The target is the POU-specific domain of human pituitary-specific positive transcription factor 1.

Target sequence: MDSPEIRELEKFANEFKVRRIKLGYTQTNVGEALAAVHGSEFSQTTICRFENLQLSFKNACKLKAILSKWLEEAE

Starting antibody Fv: VH: QVQLVQSGAEVKKPGASVKVSCKASGYISDDELIHWVRQAPGQGLEWMGYILLYDGRTKYNEKFKGKATMTSDTSASTAYMELSSLRSDDTAVYYCARDRGSESLALIYWGQGTTVTVSS VL: DIVMTQSPSTLSASVGDRVTITCKASQSVSNYLAWYQQKPGKAPKLLISDGSKLQSGVPSRFSGSGSGTEFTLTISSLQPDDFATYFCQQSSTPVYTFGQGTKLEIK

Computed backbone of the complex, before any changes:
Amino acid sequence: MDSPEIRELEKFANEFKVRRIKLGYTQTNVGEALAAVHGSEFSQTTICRFENLQLSFKNACKLKAILSKWLEEAE
Amino acid sequence: QVQLVQSGAEVKKPGASVKVSCKASGYISDDELIHWVRQAPGQGLEWMGYILLYDGRTKYNEKFKGKATMTSDTSASTAYMELSSLRSDDTAVYYCARDRGSESLALIYWGQGTTVTVSS
Amino acid sequence: DIVMTQSPSTLSASVGDRVTITCKASQSVSNYLAWYQQKPGKAPKLLISDGSKLQSGVPSRFSGSGSGTEFTLTISSLQPDDFATYFCQQSSTPVYTFGQGTKLEIK
Repeated sequence: MDSPEIRELEKFANEFKVRRIKLGYTQTNVGEALAAVHGSEFSQTTICRFENLQLSFKNACKLKAILSKWLEEAE
Repeated sequence: QVQLVQSGAEVKKPGASVKVSCKASGYISDDELIHWVRQAPGQGLEWMGYILLYDGRTKYNEKFKGKATMTSDTSASTAYMELSSLRSDDTAVYYCARDRGSESLALIYWGQGTTVTVSS
Repeated sequence: DIVMTQSPSTLSASVGDRVTITCKASQSVSNYLAWYQQKPGKAPKLLISDGSKLQSGVPSRFSGSGSGTEFTLTISSLQPDDFATYFCQQSSTPVYTFGQGTKLEIK
């Protein structure tokens, strides 16, 4: 992955995973919390795919913004 | 209806290469992965890797790096897998399969399989 | 790689029997576990996703249970159509891995 944006996404995904675990949240916890606010398309599977870089670049960037905000509020 | 249609059976000699296609039809989201799964005669299922059909990013099972090359043609909604330097132990059925996006990582849709036979 | 070990490798049973197939993971896969049925010459068919979620069109005699490292597929009353090979598969993290399979044969 060569673009600066993809490298930034990888960095965030790794950081998100570490901080999620430190805060005591499972992927299920995060998926359910986001579904309550943003709709049922958010699931534990969505979080798993985000952390494993298995989402399209467009959808990963959208989710990065949502997860960044969620993480600020959780901490 | 979601459907994965694979190219036909191939018979190859050792040293040759083969390119198997997997055409996806029906609704396919940007995030859906196309997986490749191998099954040698009388053996179990073996995951080879996946490709994100519409952006071309891949993840390989390390066992198949250098043997398999996965690509896509987004305009044709088609994934490809090329096997190089074929040997007799590459004889297998090769499946493509698709997960269900945000609902599950499980492989719900499968192609019919492409038999590749490598013999002299 | 996460090793998935199925037991038994072969199971002989009669129509009407209750059967259980077990899948063990070498480390936790959370609930990212699927069960597939495969008949000779055919592609695998997804039966159960996420450990226990029955797929649409799959008969209710199939059920899945477990999480973490141990999972079970149960068929409550075998039908003739159920004689096939069954595979578990983890999708918690790449490399994705399948169990070695369980062949369910008619007694």

All structures and effects on binding described here are computed by a model, not measured.

The first variant is heavy Leu33Tyr + Ser102Thr + Leu105Asn, with residues numbered sequentially along each chain. In the starting design, which serves as the parent, heavy Leu33 rests on target Gln54, the heavy Ser102 backbone hydrogen-bonds to target Ser43, and heavy Leu105 lies against target Thr45, Cys48 and Arg49. Predicted affinity is far lower, and the model finds no reliable pose. Trading a leucine on a helix surface for polar asparagine may be costly, but any of the mutations could be responsible.

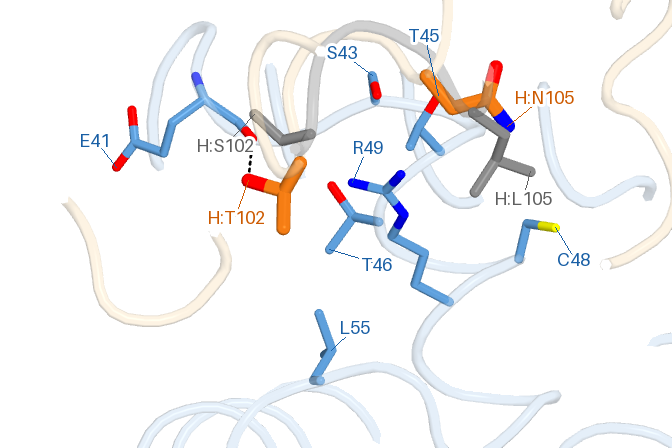
Heavy Ser102Thr and Leu105Asn near target Ser43, Thr45, Cys48 and Arg49, with old side chains gray, new ones orange and target residues blue. In every panel, a dashed line is a polar contact in that particular model; the discussion ignores those that don't recur across predictions.

Heavy Leu33Lys + Asp55Tyr + Leu105Trp replaces the same leucines, along with an aspartate that grazes target Ser56 and Phe57. This variant scores far below the parent. Its placement is uncertain, though a charge at heavy position 33 or a bulky ring at 105 may fit poorly where leucine sat.

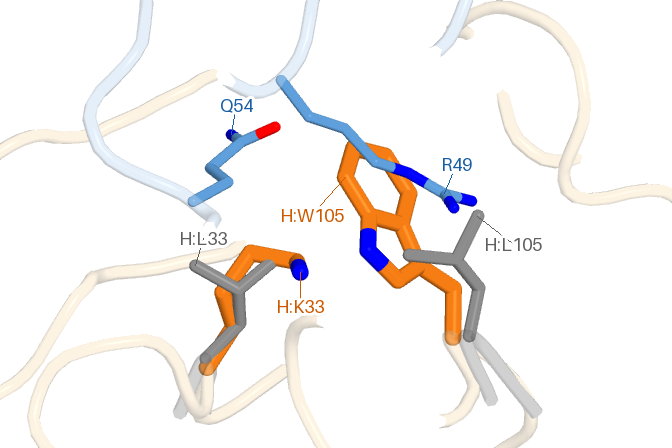
Heavy Leu105Trp and Leu33Lys with target Arg49 and Gln54, the parent overlaid on the new pose.

Light Pro94Ala changes a CDR-L3 proline that only brushes target Asn52 and Gln54. The mutation is predicted to strengthen binding, and the variant becomes the parent. The alanine settles against target Asn52, although light Tyr96 loses its hydrogen bond to target Gln54. Removing the proline ring probably lets the loop fit the target more closely.

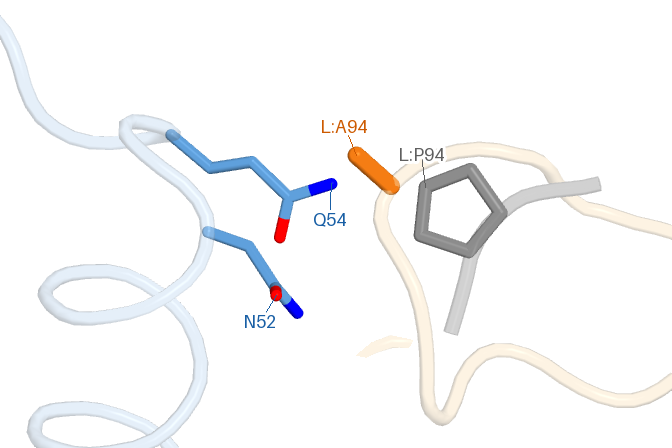
Light Pro94Ala beside target Asn52 and Gln54.

Next comes heavy Leu33Glu + heavy Arg57Ile + light Tyr32Leu. The leucine contacts target Gln54, while the arginine touches target Ile6 and hydrogen-bonds to the backbone of target Leu53 and Leu55. The tyrosine bonds to target Gln27 and the Gln44 backbone, and covers Gln44 and Cys48. By the model, the variant is much less likely to bind. No dependable pose emerges, but neither isoleucine nor leucine can supply the side-chain hydrogen bonds removed, which may contribute.

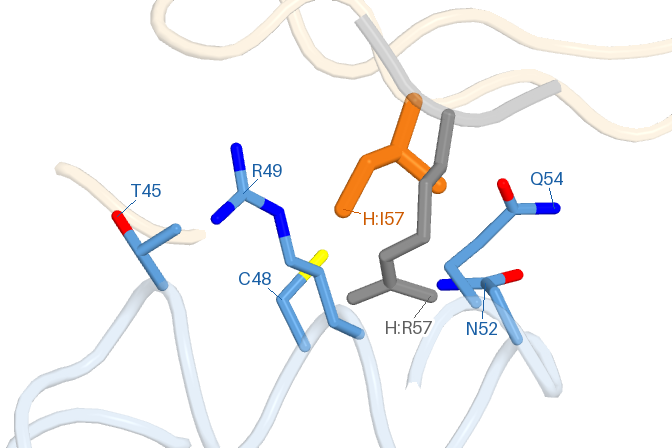
Heavy Arg57Ile with target Arg49, Asn52 and Gln54, the parent overlaid on the new pose.

Heavy Gly101Asp adds a side chain to a CDR-H3 residue whose backbone hydrogen-bonds to target Arg49. Predicted affinity is essentially unchanged, so the parent stays. The backbone bond persists, and light Asn31 loses its bond to target Gln44. The aspartate forms no salt bridge with the arginine, a reminder that nearby opposite charges need not pair.

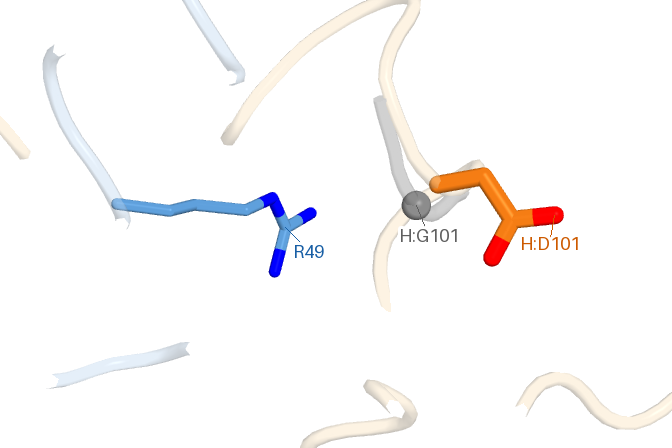
Heavy Gly101Asp next to target Arg49.

Heavy Leu52Phe enlarges a CDR-H2 residue that leans on target Leu55. The variant scores about level with the parent and is not kept. The ring spans target Gln54, Leu55 and Ser56, and light Tyr96 regains its bond to target Gln54, while heavy Ser102 releases target Ser43. These changes may offset one another.

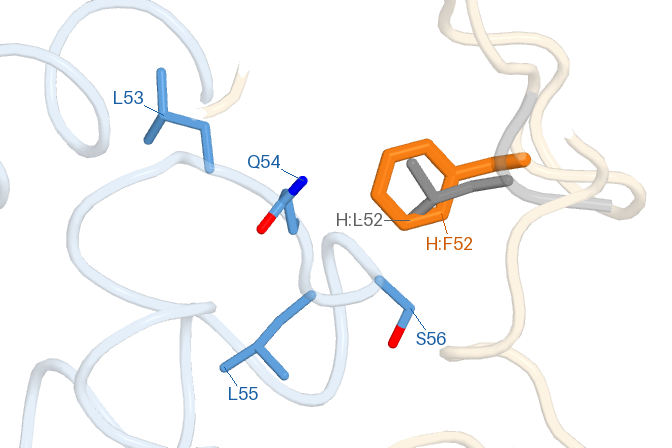
Heavy Leu52Phe along target Leu53, Gln54, Leu55 and Ser56.

Light Tyr32Val alters only the tyrosine that engages target Gln27, Gln44 and Cys48. It is predicted to weaken binding greatly. Valine scarcely reaches target Gln44, and other contacts disappear too: light Asn31 with target Gln44, heavy Ser102 with target Ser43, and heavy Leu105 with target Thr45. A short, nonpolar side chain seems ill suited to these glutamines, whose amides need hydrogen-bond partners.

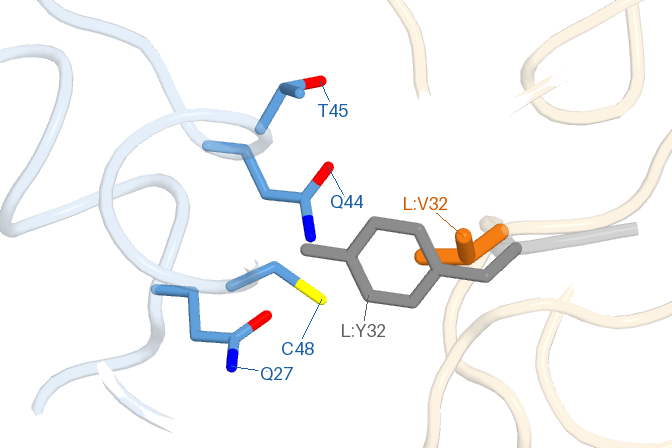
Light Tyr32Val with target Gln27, Gln44, Thr45 and Cys48.

Heavy Asp31Ser shortens a CDR-H1 residue that touches target Leu55 and Asn59 and hydrogen-bonds to Asn59 and to both the side chain and backbone of Ser56. Predicted affinity falls steeply, and the model cannot place the antibody with confidence. Serine probably lacks the reach and the paired oxygens that let a carboxylate accept several hydrogen bonds at once.

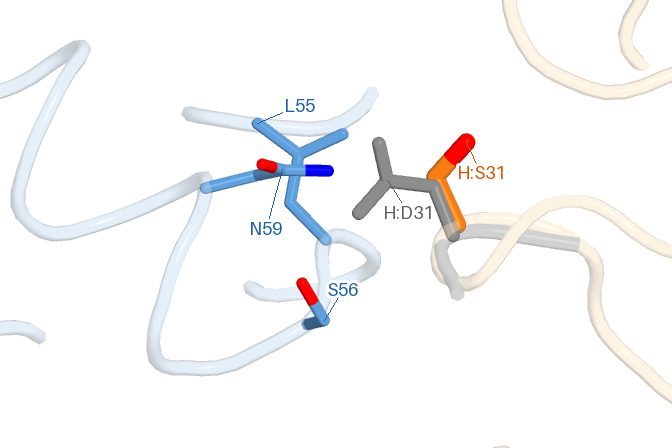
Heavy Asp31Ser near target Leu55, Ser56 and Asn59.

In heavy Leu52Phe + Asp55Glu + Arg100Pro, the outgoing leucine contacts target Leu55, the aspartate bonds to the backbone of target Phe57, and the arginine has no stable target contact. The variant scores above the parent and replaces it. The phenylalanine again covers target Gln54 through Ser56, the glutamate keeps the Phe57 bond, and light Tyr96 bonds to target Gln54. In CDR-H3, the heavy Ser102 backbone switches from target Ser43 to Arg49, and the heavy Glu103 backbone gains a bond to target Thr45. Proline may favor this loop shape. Since heavy Leu52Phe alone is neutral, the gain appears to need at least one of its companions.

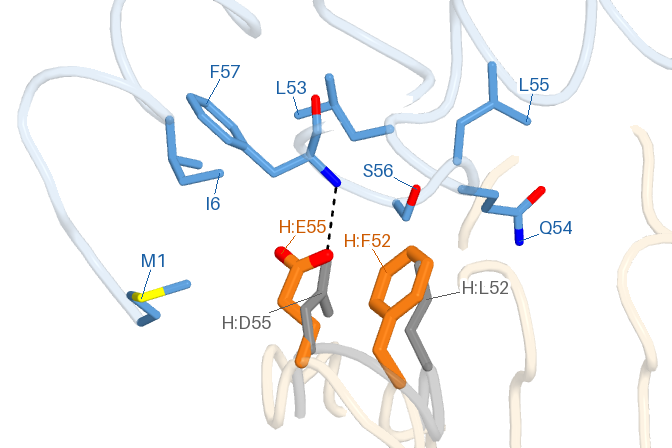
Heavy Leu52Phe and Asp55Glu beside target Leu53 through Phe57.

Heavy Asp99Glu + light Gln55Ala + light Ser92Gly follows. The aspartate forms a salt bridge with target Arg49, the glutamine has no lasting target contact, and the serine backbone bonds to target Asn52. The model rates this variant less likely to bind. Both interactions survive, but the backbone bonding to target Arg49 shifts from heavy Ser102 to Pro100 and Gly101. Heavy Glu103 also loses target Thr45, and light Tyr32 its bond to the target Gln44 backbone. The longer glutamate, now pressed against target Arg49, may disturb CDR-H3, though the light mutations could share the blame.

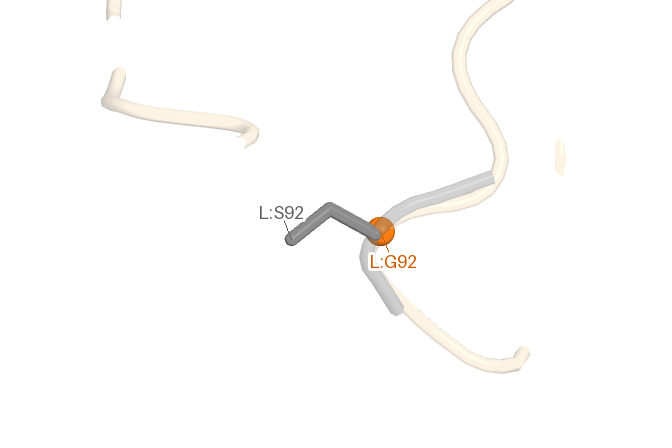
Light Ser92Gly, with no target residue close enough to be drawn.

Heavy Asp30His + Arg57Tyr + Glu103Gln changes an aspartate that skims target Ser56 and Lys58, the arginine holding the backbone of target Leu53 and Leu55, and a glutamate whose backbone bonds to target Thr45. Predicted affinity is much lower, with no trustworthy pose. Losing the arginine's hydrogen bonds is a plausible cause, but it is not tested alone.

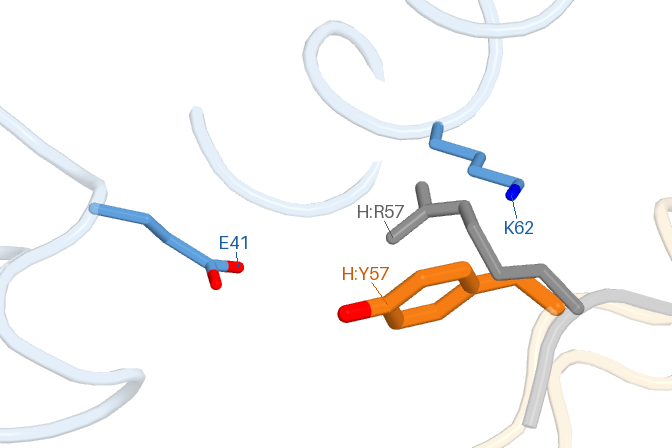
Heavy Arg57Tyr with target Glu41 and Lys62, the parent overlaid on the new pose.

Heavy Glu32Asp trims a CDR-H1 residue that makes no steady contact with the target. The variant scores slightly above the parent and is carried forward. The aspartate makes no such contact either, while heavy Asp31 slips off target Leu55 and light Tyr32 loses its bond to the target Gln44 backbone. The contacts do not explain this small gain.

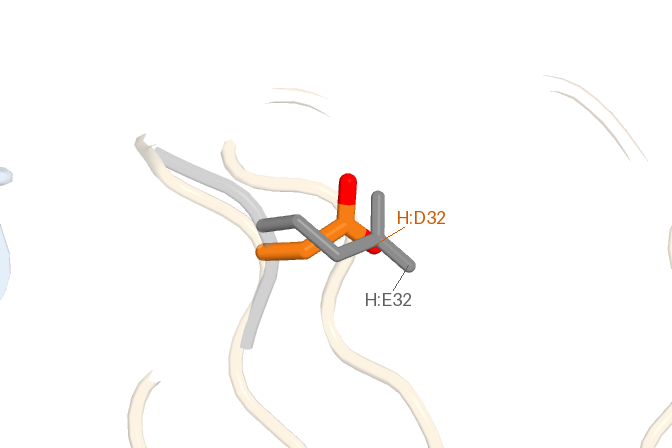
Heavy Glu32Asp, with no target residue near enough to show.

Heavy Leu33Tyr + heavy Asp99Ala + light Thr93Leu replaces the leucine on target Gln54, the aspartate paired with target Arg49, and a threonine at the edge of target Asn52. Together they are predicted to weaken binding sharply. The tyrosine lies against target Gln54 and Arg49 and hydrogen-bonds to the latter, while the alanine and the new leucine make only glancing contacts. Target Arg49 loses both its salt bridge and its bond to heavy Ser102, and a neutral hydroxyl is probably a poor substitute.

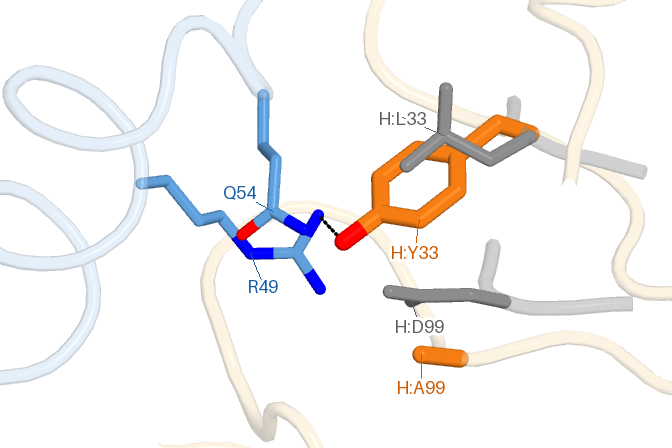
Heavy Leu33Tyr and Asp99Ala with target Arg49 and Gln54.

Heavy Leu33Phe + Phe52Thr + Glu103Gln alters the leucine on target Gln54, the ring across target Gln54 through Ser56, and the glutamate bonded through its backbone to target Thr45. The result scores far below the parent. Heavy Phe33 touches target Gln54 and Leu55, and heavy Gln103 adds bonds to the backbone of target Ser40 and Glu41, but heavy Thr52 holds no steady contact. The additions may not make up for lost packing at heavy position 52.

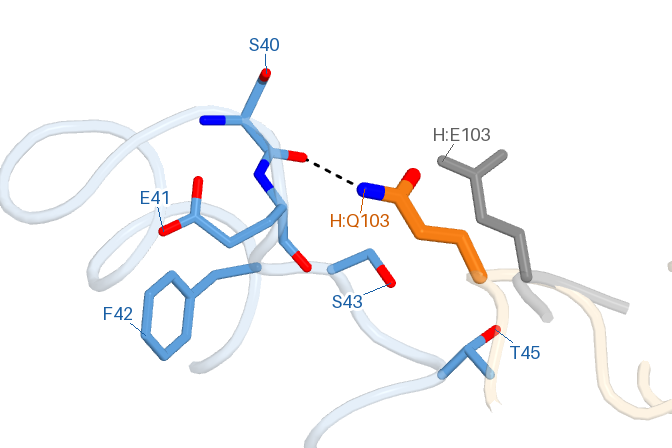
Heavy Glu103Gln near target Ser40, Glu41, Ser43 and Thr45.

In heavy Glu55Asp + light Asn31His + light Ala94Asn, the old residues respectively bond to the target Phe57 backbone, graze target Gln44 and rest on target Asn52. Predicted affinity is lower. The histidine hydrogen-bonds to target Gln44 and the new asparagine to the target Asn52 backbone. However, the shorter aspartate loses its bond, and heavy Arg57 lets go of target Ile6 and Leu53. A looser CDR-H2 may outweigh the new light-chain bonds.

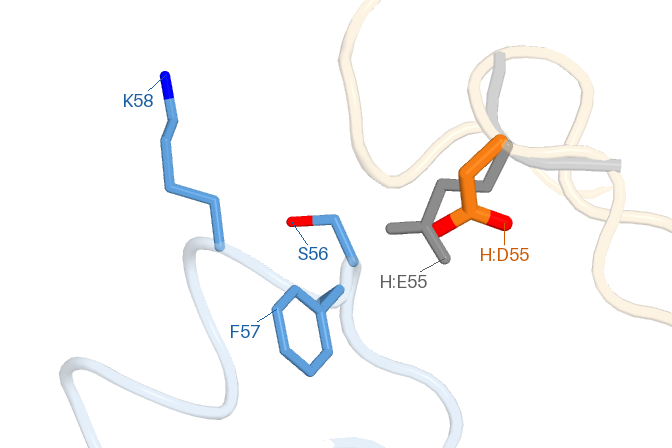
Heavy Glu55Asp beside target Ser56, Phe57 and Lys58.

Light Tyr32Asn removes a ring that now lies against target Gln27, Gln44 and Cys48 and hydrogen-bonds to both glutamines. By the model, the variant is about as likely to bind as the parent, which is retained. Asparagine keeps only a bond to target Gln44, and heavy Phe52 loses touch with target Ser56. The contrast with valine, tried in an earlier parent, suggests that hydrogen bonding matters more here than an aromatic ring.

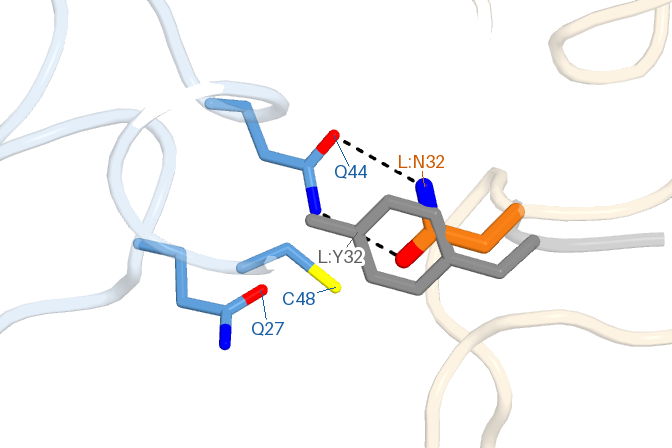
Light Tyr32Asn with target Gln27, Gln44 and Cys48.

The best design carries heavy Glu32Asp + Leu52Phe + Asp55Glu + Arg100Pro and light Pro94Ala. Its predicted affinity is far higher than that of the starting antibody, and its interface is modelled with confidence.

Final sequences: VH: QVQLVQSGAEVKKPGASVKVSCKASGYISDDDLIHWVRQAPGQGLEWMGYIFLYEGRTKYNEKFKGKATMTSDTSASTAYMELSSLRSDDTAVYYCARDPGSESLALIYWGQGTTVTVSS VL: DIVMTQSPSTLSASVGDRVTITCKASQSVSNYLAWYQQKPGKAPKLLISDGSKLQSGVPSRFSGSGSGTEFTLTISSLQPDDFATYFCQQSSTAVYTFGQGTKLEIK

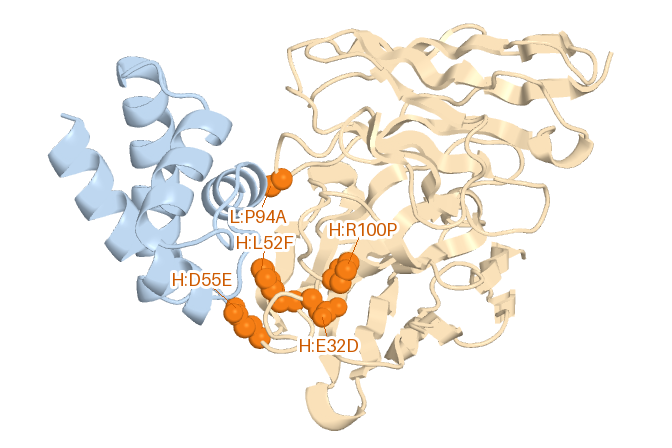
The whole final complex, with the target pale blue, the antibody pale orange and side chains that differ from the start as orange spheres.

Against this target, the predictions favor hydrogen bonds and close packing along target Asn52 through Asn59. Aspartate at heavy 31, bonded to target Ser56 and Asn59, has the most direct support. Arginine at heavy 57 and glutamate at heavy 55 hold the target backbone, while leucine at heavy 33 and phenylalanine at heavy 52 supply packing, with leucine scoring similarly at 52. Alanine is preferred to proline at light 94, beside target Asn52.

On the helical surface, the model favors aspartate at heavy 99 paired with target Arg49, a CDR-H3 backbone bonded to target Arg49 and Thr45, and leucine at heavy 105. At light 32, it favors a side chain that can hydrogen-bond to target Gln44, such as tyrosine or asparagine.

The clearest changes to avoid are serine at heavy 31 and valine at light 32. Every variant replacing heavy Leu33, Arg57, Asp99 or Leu105 also scores lower, though always in combination with other mutations, and added contacts do not by themselves raise predicted affinity.